Scientist: The target is a thioredoxin from Microbacteriaceae: MEKTDGSGSVALELYSTSFCGACRRTRAVLDRVRQLLPEITVIEHDVAFEPHLAEARGIRSTPTVIVRGAGGAETMRADGVPTIDHVLVAVARAMDAASAGSHGALPASRDQNSGVHRSPR

The starting design is a 65-residue minibinder: MFSREQLRRFIRQMRRDDPGLLEPFLKALGLRNYRPILEAFERATDDETFDRAMDELEREMEARA

The two are predicted to dock like this:
């Protein structure tokens, strides 16, 4: 679908609930990573407020952290409280992999032949 | 792939705010031998030495294939 505008940045998603000490500790870790890498997007979803989204993402416990590449693809998932090193590594790899995978985005001339293929007549 | 501008900004911020995270970040880039790069950034005291460390980092990123 052409409507995905997620090509701008890697996303770090937290699935959490209220009154959750592990979620509080995880939020602190993600805040630290966001301070270090301000170009990423950090999104928190409360699973009680967004149960259909949590179900669609297969969230089975909280906290759950998902790293999503700039194209929208999930590249890492952690159940429980991750270390800052694990989150930083996953985000850095997603940012690097998105650029490596964009090797096919460089040949913008791939679509130049589609307009000429129509025969006269 | 990280642009040079992105890497420069990230590394400057880590060195200022939390230098202990520089090592995990360099490891995340998949460098086979990140320690010379880490040491180069730790010793960098001006823009010239910092840019030399950046050049070495980029060369190592290209070599990791």
């Amino acid at each position: 679908m052409e409507k995905t505008d997620g090509s701008g940045s890697v996303a770090l998603e937290l699935y959490s609930t209220s009154f959750c000490g592990a979620c509080r500790r995880t939020r602190a870790v993600l805040d630290r990573v966001r301070q270090l890498l301000p170009e990423i997007t950090v999104i928190e979803h409360d699973v009680a407020f967004e149960p259909h989204l949590a179900e669609a993402r297969g969230i089975r416990s909280t906290p759950t952290v998902i790293v999503r590449g700039a194209g929208g693809a999930e590249t890492m998932r952690a159940d429980g409280v991750p270390t800052i090193d694990h989150v930083l590594v996953a985000v850095a790899r997603a940012m690097d992999a998105a650029s490596a995978g964009s090797h096919g985005a460089l040949p913008a001339s791939r679509d130049q032949n589609s307009g000429v293929h129509r025969s006269p007549r | 792939m990280f642009s040079r501008e992105q890497l420069r900004r990230f590394i400057r911020q880590m060195r200022r705010d939390d230098p202990g995270l520089l090592e995990p970040f360099l490891k995340a880039l998949g460098l086979r031998n990140y320690r010379p790069i880490l040491e180069a950034f730790e010793r960098a005291t001006d823009d010239e030495t910092f840019d030399r460390a950046m050049d070495e980092l980029e060369r190592e990123m290209e070599a990791r294939a």

What is the site like?

Colleague: On the target, it takes in R32, Q35 and L36 on a helix, the loop residues L37, P38 and E39, and a helical stretch from I84 to A98, followed by S99. The structures and outcomes we discuss all come from computation, and none is measured.

Scientist: The starting design is our parent, the best so far, against which a candidate is judged. What does the binder's R9L/F10Y/L29S do?

Colleague: R9 and F10 are in helix 1 and L29 in helix 2. The parent has no reliable placement on the target, so they have no assignable contacts. The combination is predicted to destabilize the complex. The candidate's placement is also uncertain, and no single substitution can be blamed.

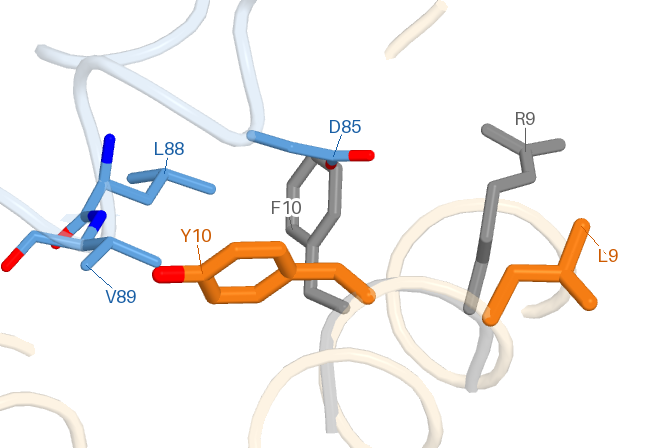
Binder F10Y and R9L are overlaid near target D85, L88 and V89, with old side chains gray, new ones orange and target residues blue. Throughout, dashed lines are the polar contacts of just the one model drawn; the text goes by what most predictions agree on, which may be fewer bonds.

Scientist: What about F25R?

Colleague: F25, in helix 2, has no known partner in this parent. Trading its ring for a charged side chain is predicted to destabilize the complex. The binder remains unplaced, so contacts cannot say why.

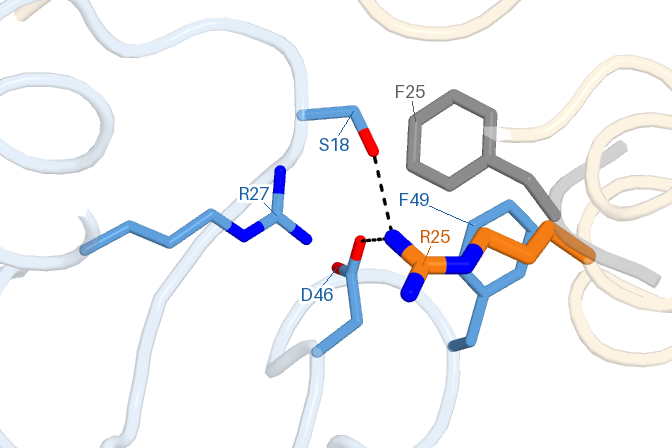
Binder F25R is overlaid near target S18, R27, D46 and F49.

Scientist: And next door, P24Y?

Colleague: This helix 2 proline also lacks defined contacts, and tyrosine is predicted to be destabilizing. No dependable interface emerges to explain it.

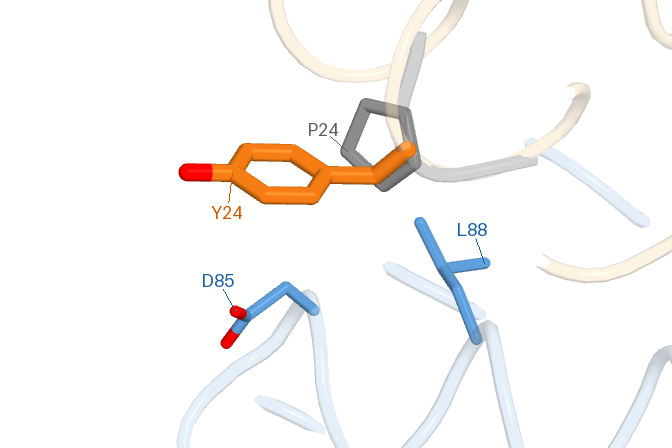
Binder P24Y is shown with target D85 and L88.

Scientist: How does M1H fare?

Colleague: M1 begins the N-terminal loop, with no established partner. The prediction is a less stable complex, and where the histidine would sit is unclear.

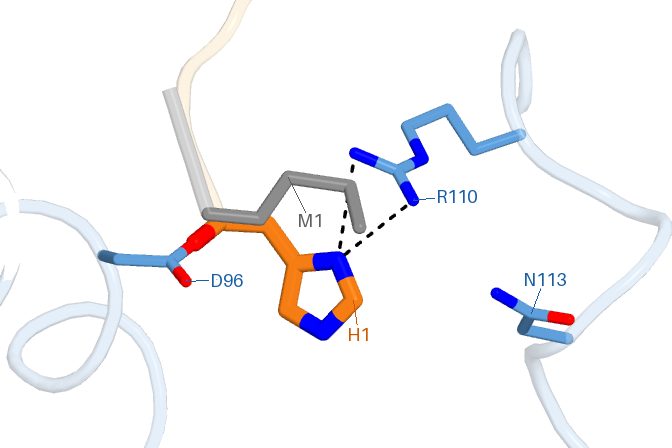
Binder M1H is overlaid near target D96, R110 and N113.

Scientist: What about R64A, in helix 4?

Colleague: It removes a long, positive side chain whose contacts are undetermined here. That is predicted to destabilize the complex, again without a trustworthy structure to interpret.

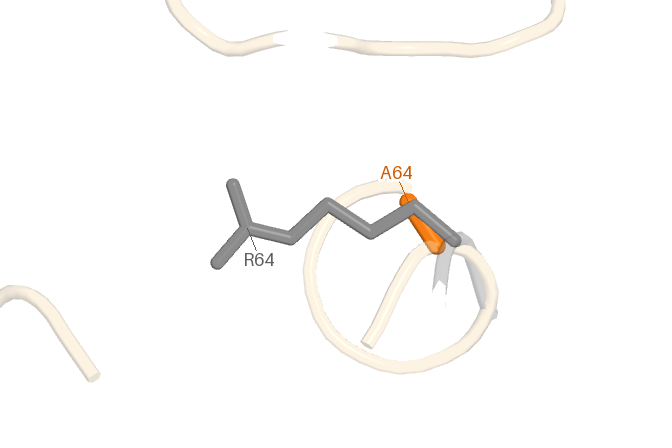
Binder R64A is overlaid, with no target residue close enough to draw.

Scientist: And M61L, in the same helix?

Colleague: M61 has no assignable contacts either. Leucine keeps the position hydrophobic but adds a branch, and it is predicted to destabilize the complex. The docking stays uncertain, as does the cause.

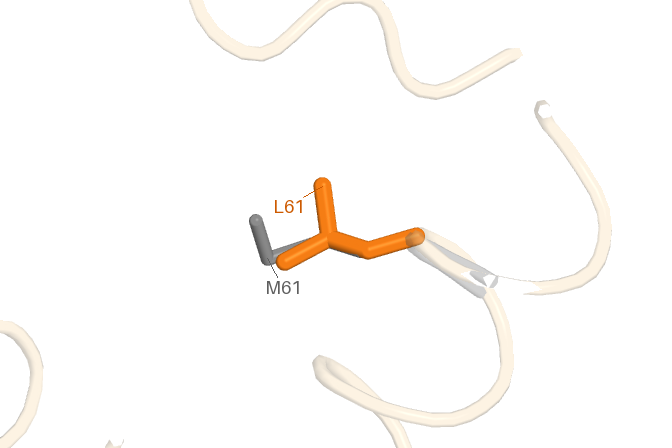
Binder M61L is overlaid, with no target residue within drawing range.

Scientist: What does A28M do?

Colleague: It lengthens a small helix 2 residue with no defined partner. Predicted stability is about unchanged, so the parent stays. The methionine does settle against target L37, V91, A92 and M95, which shows that plausible hydrophobic contacts need not bring a gain.

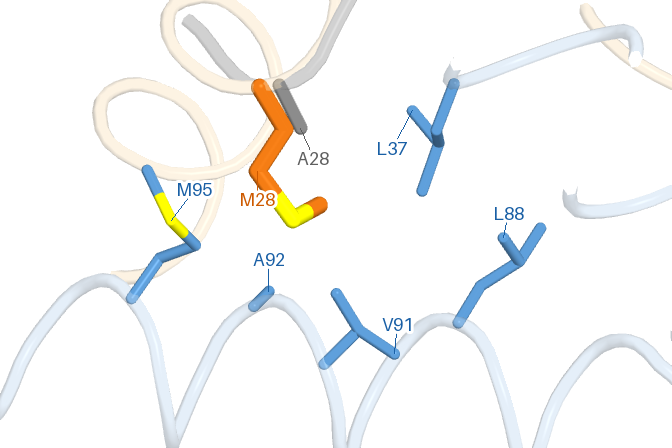
Binder A28M is overlaid near target L37, L88, V91, A92 and M95.

Scientist: How about P24T?

Colleague: The helix 2 proline, still without known contacts, becomes a small polar residue. The substitution is predicted to be roughly neutral and is not kept. With no reliable placement, I cannot say why threonine is tolerated better than tyrosine.

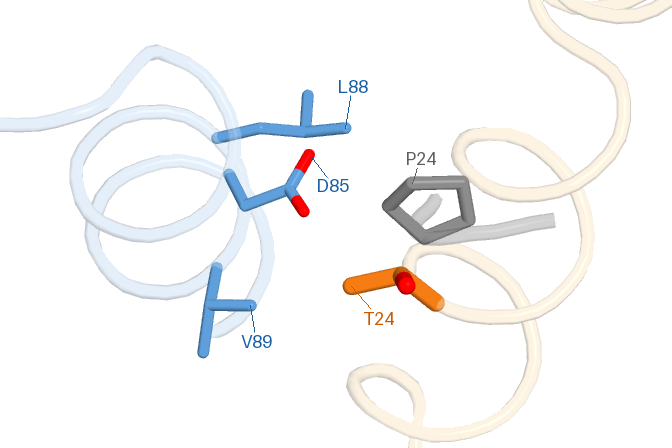
Binder P24T is shown with target D85, L88 and V89.

Scientist: And M1S?

Colleague: The terminal methionine has no identified partner, and serine in its place is predicted to destabilize the complex. As with histidine, there is no settled interface to offer a reason.

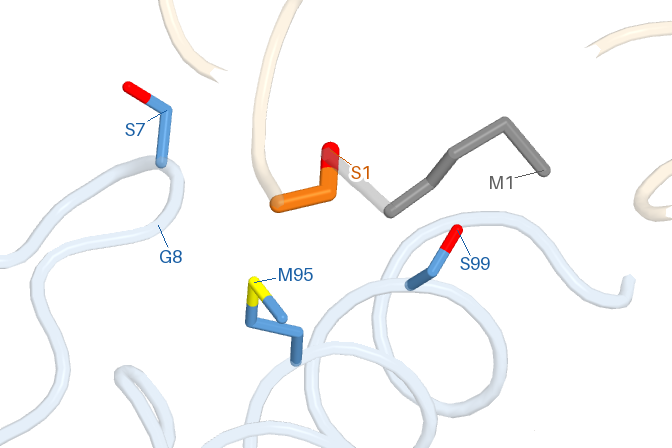
Binder M1S is overlaid near target S7, G8, M95 and S99.

Scientist: What happens with M14I?

Colleague: M14 lies in helix 1, its contacts unresolved. Isoleucine is predicted to stabilize the complex, and this candidate becomes the parent. The binder now has a defined position, with I14 against target L36. A branched, less flexible side chain may give that leucine a firmer surface to rest on.

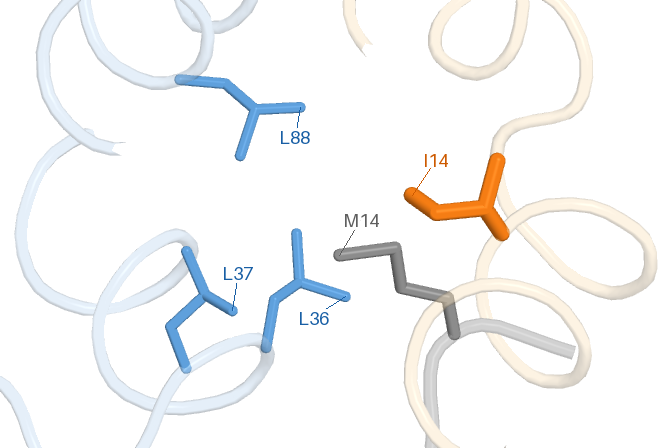
Binder M14I is shown with target L36, L37 and L88.

Scientist: On that parent, what does Q13D/L21I/R64Y do?

Colleague: Q13, in helix 1, touches target L36. L21, in helix 2, lies against target I84, D85 and L88, and R64 forms a salt bridge with target D96. Together the substitutions are predicted to destabilize the complex, and the binder loses its reliable placement. Tyrosine cannot keep the salt bridge, aspartate shortens position 13, and isoleucine reshapes position 21. Any of these could contribute.

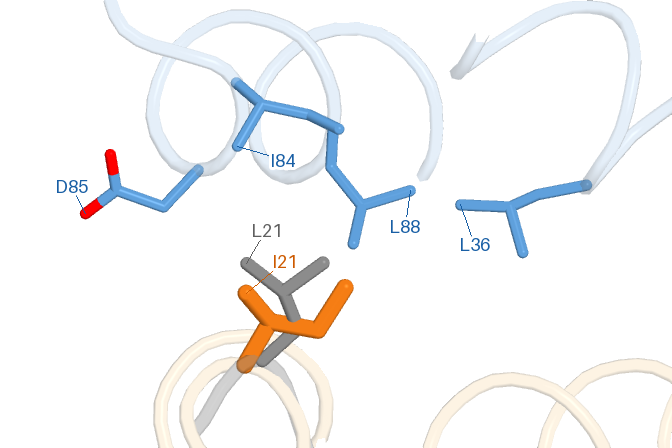
Binder L21I is laid onto the parent's pose near target L36, I84, D85 and L88.

Scientist: And Q13R by itself?

Colleague: The glutamine rests on target L36. With arginine the complex is predicted to be more stable, so Q13R joins M14I in the parent. R13 lies along target L36 and P38 and hydrogen bonds to the backbone of Q35. Its length probably lets it pack while its tip reaches a carbonyl. Elsewhere, binder F10 exchanges target L88 for P38 and M95, while binder F25 picks up L88.

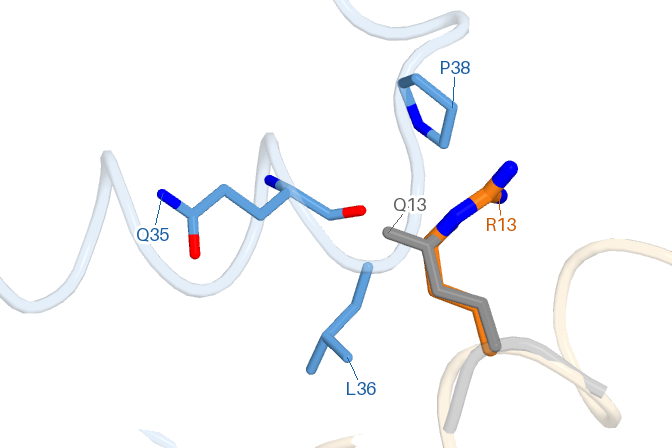
Binder Q13R is overlaid near target Q35, L36 and P38.

Scientist: What about R64N?

Colleague: R64 pairs with target D96. Asparagine is predicted to destabilize the complex greatly, leaving the binder with no dependable position. A short, neutral side chain cannot replace the salt bridge, which is the likely cause. The alanine and tyrosine candidates fit a preference for arginine, though one has an unplaced parent and the other carries additional substitutions.

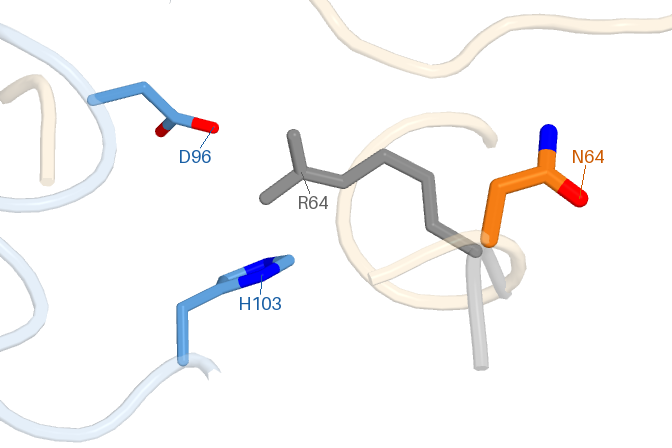
Binder R64N is laid onto the parent's pose near target D96 and H103.

Scientist: How does M1H/F2M/F10N fare?

Colleague: In the binder's terminal loop, M1 only grazes target D96, while F2 contacts A92, M95 and D96. Binder F10 covers target L37, P38, E39 and M95. The combination is predicted to stabilize the complex greatly, and all three substitutions pass into the parent.

H1 now touches and hydrogen bonds to target S99, and M2 rests on M95. N10 keeps contact with target L37 and hydrogen bonds to E39. Binder R13 loses its bond to the Q35 backbone and bonds to that of L36 in this parent. Polar side chains may suit these polar edges of the site, but no substitution can take the credit alone. M1H by itself is predicted to destabilize the starting complex, so its effect may depend on context.

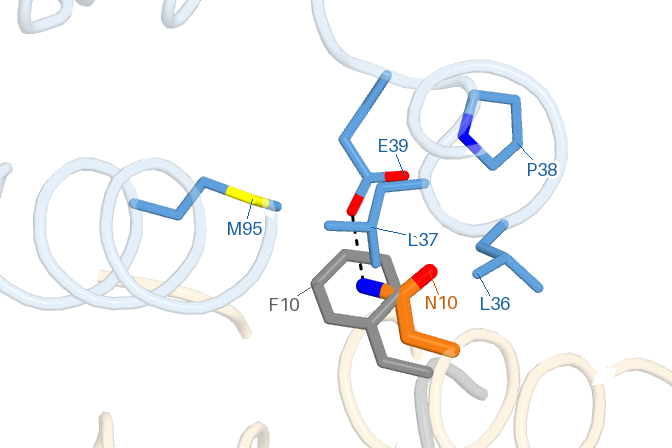
Binder F10N is shown with target L36, L37, P38, E39 and M95.

Scientist: What does R13Y do?

Colleague: R13 has that hydrogen bond to the target's L36 backbone and lies against L36 and P38. A large destabilization is predicted for tyrosine. The ring still touches both residues, and binder Q6 gains contact with target E39, but the hydrogen bond is gone. Packing alone seems a poor substitute.

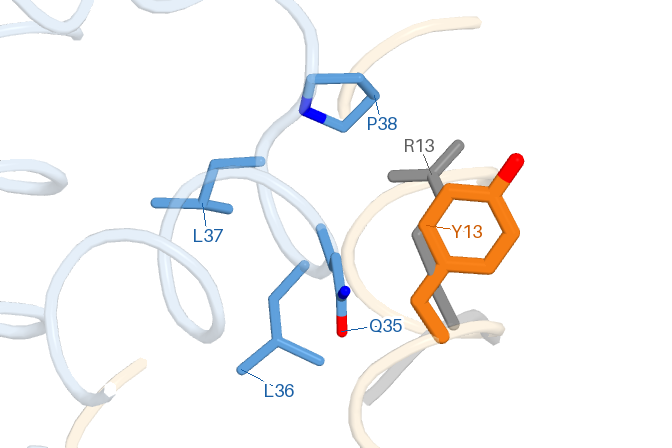
Binder R13Y is shown with target Q35, L36, L37 and P38.

Scientist: And R13H?

Colleague: It replaces the same arginine, with its packing and backbone bond, and is also predicted to destabilize the complex greatly. Histidine retains contact with target L36 and P38 but misses the bond, and a new salt bridge from binder R9 to target E39 does not compensate. Glutamine, tyrosine and histidine can all donate hydrogen bonds, so arginine's advantage is probably reach and geometry.

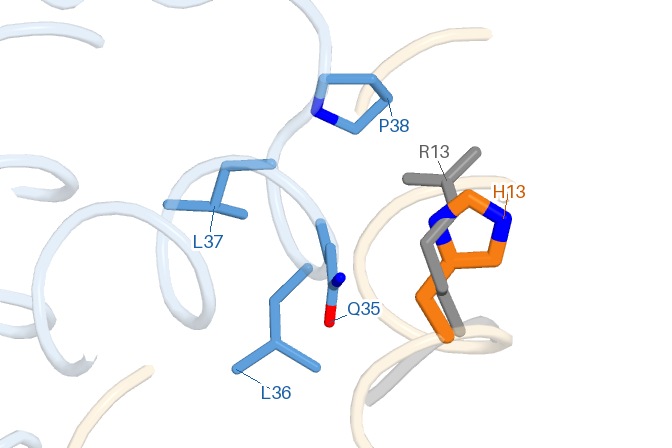
Binder R13H is shown with target Q35, L36, L37 and P38.

Scientist: How about F25Y?

Colleague: F25 sits against target L88 and A92. Adding a hydroxyl is predicted to destabilize the complex. Tyrosine touches the same residues, so the contacts do not explain it. A polar group may be costly on this nonpolar patch, which would also fit F25R, although that candidate has no reliable placement.

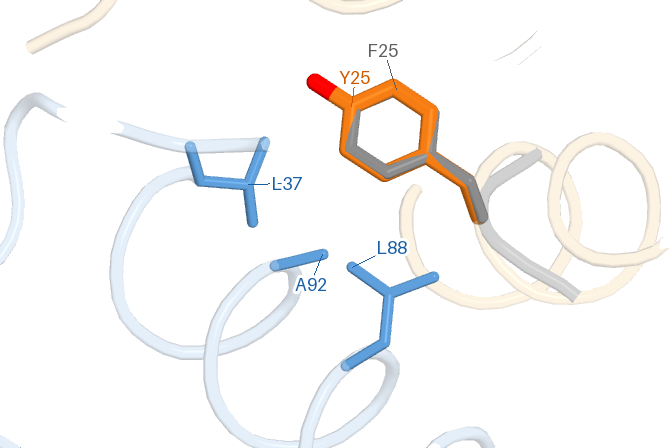
Binder F25Y is overlaid near target L37, L88 and A92.

Scientist: What does R9L do alone?

Colleague: R9 makes no consistent contact with the target in this parent. Leucine leaves predicted stability essentially where it is and is not carried forward. It finds no lasting partner either, suggesting that this position contributes little to the interface.

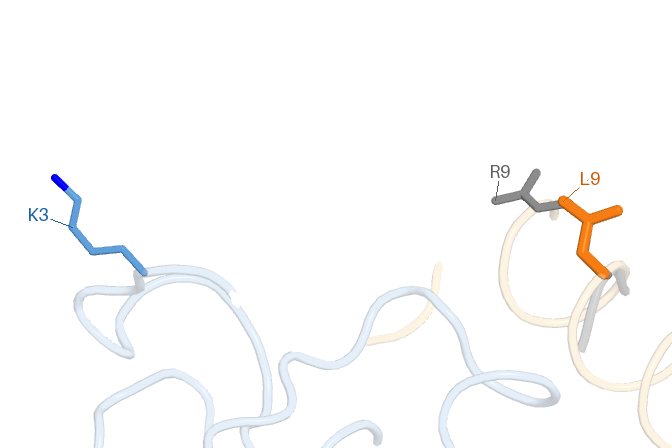
Binder R9L is shown with target K3.

Scientist: And L21F?

Colleague: L21 nestles against target I84, D85 and L88. Phenylalanine is predicted to destabilize the complex severely. It keeps those partners and adds target L36, while the backbone of binder H1 gains hydrogen bonds to target S99 and the D96 backbone. However, binder F25 loses target L88. The larger ring may shift helix 2 and spoil its neighbor's fit.

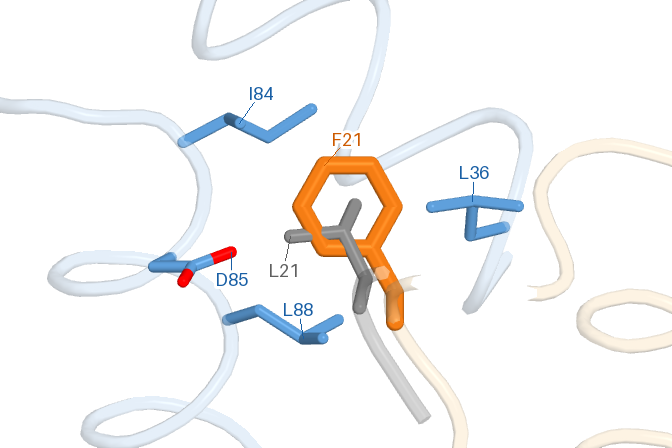
Binder L21F is shown with target L36, I84, D85 and L88.

Scientist: Which design is best overall?

Colleague: The one carrying M1H/F2M/F10N/Q13R/M14I. Its interface is confidently modelled, and its complex is predicted to be far more stable than the starting one. Its sequence is: HMSREQLRRNIRRIRRDDPGLLEPFLKALGLRNYRPILEAFERATDDETFDRAMDELEREMEARA

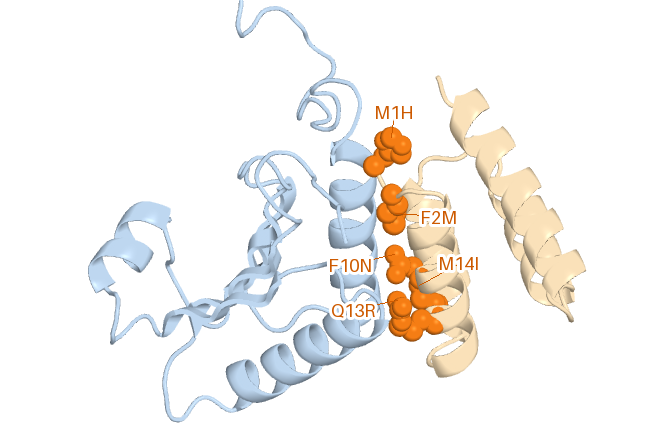
The whole final complex shows the target in pale blue and the binder in pale orange, with side chains that differ from the start as orange spheres.

Scientist: So what does this target want from a binder?

Colleague: The predictions favor a hydrophobic center with closely fitted side chains: binder I14 against target L36, L21 against I84, D85 and L88, and F25 against L88 and A92. Around it they favor two binder arginines, R13 reaching the target backbone at L36 and R64 pairing with D96.

Binder H1, M2 and N10 are favored as a group, meeting target S99, M95 and E39 respectively. Binder D18 also forms a salt bridge with target R32, and binder A28 and L29 touch V89 and D96, though no candidate isolates what those contacts are worth.

The predictions argue against a bulky ring at binder position 21, added polarity at 25, and replacing the arginine at 13 or 64. Extra contacts elsewhere do not appear to make up for losing a backbone hydrogen bond or disturbing the hydrophobic fit.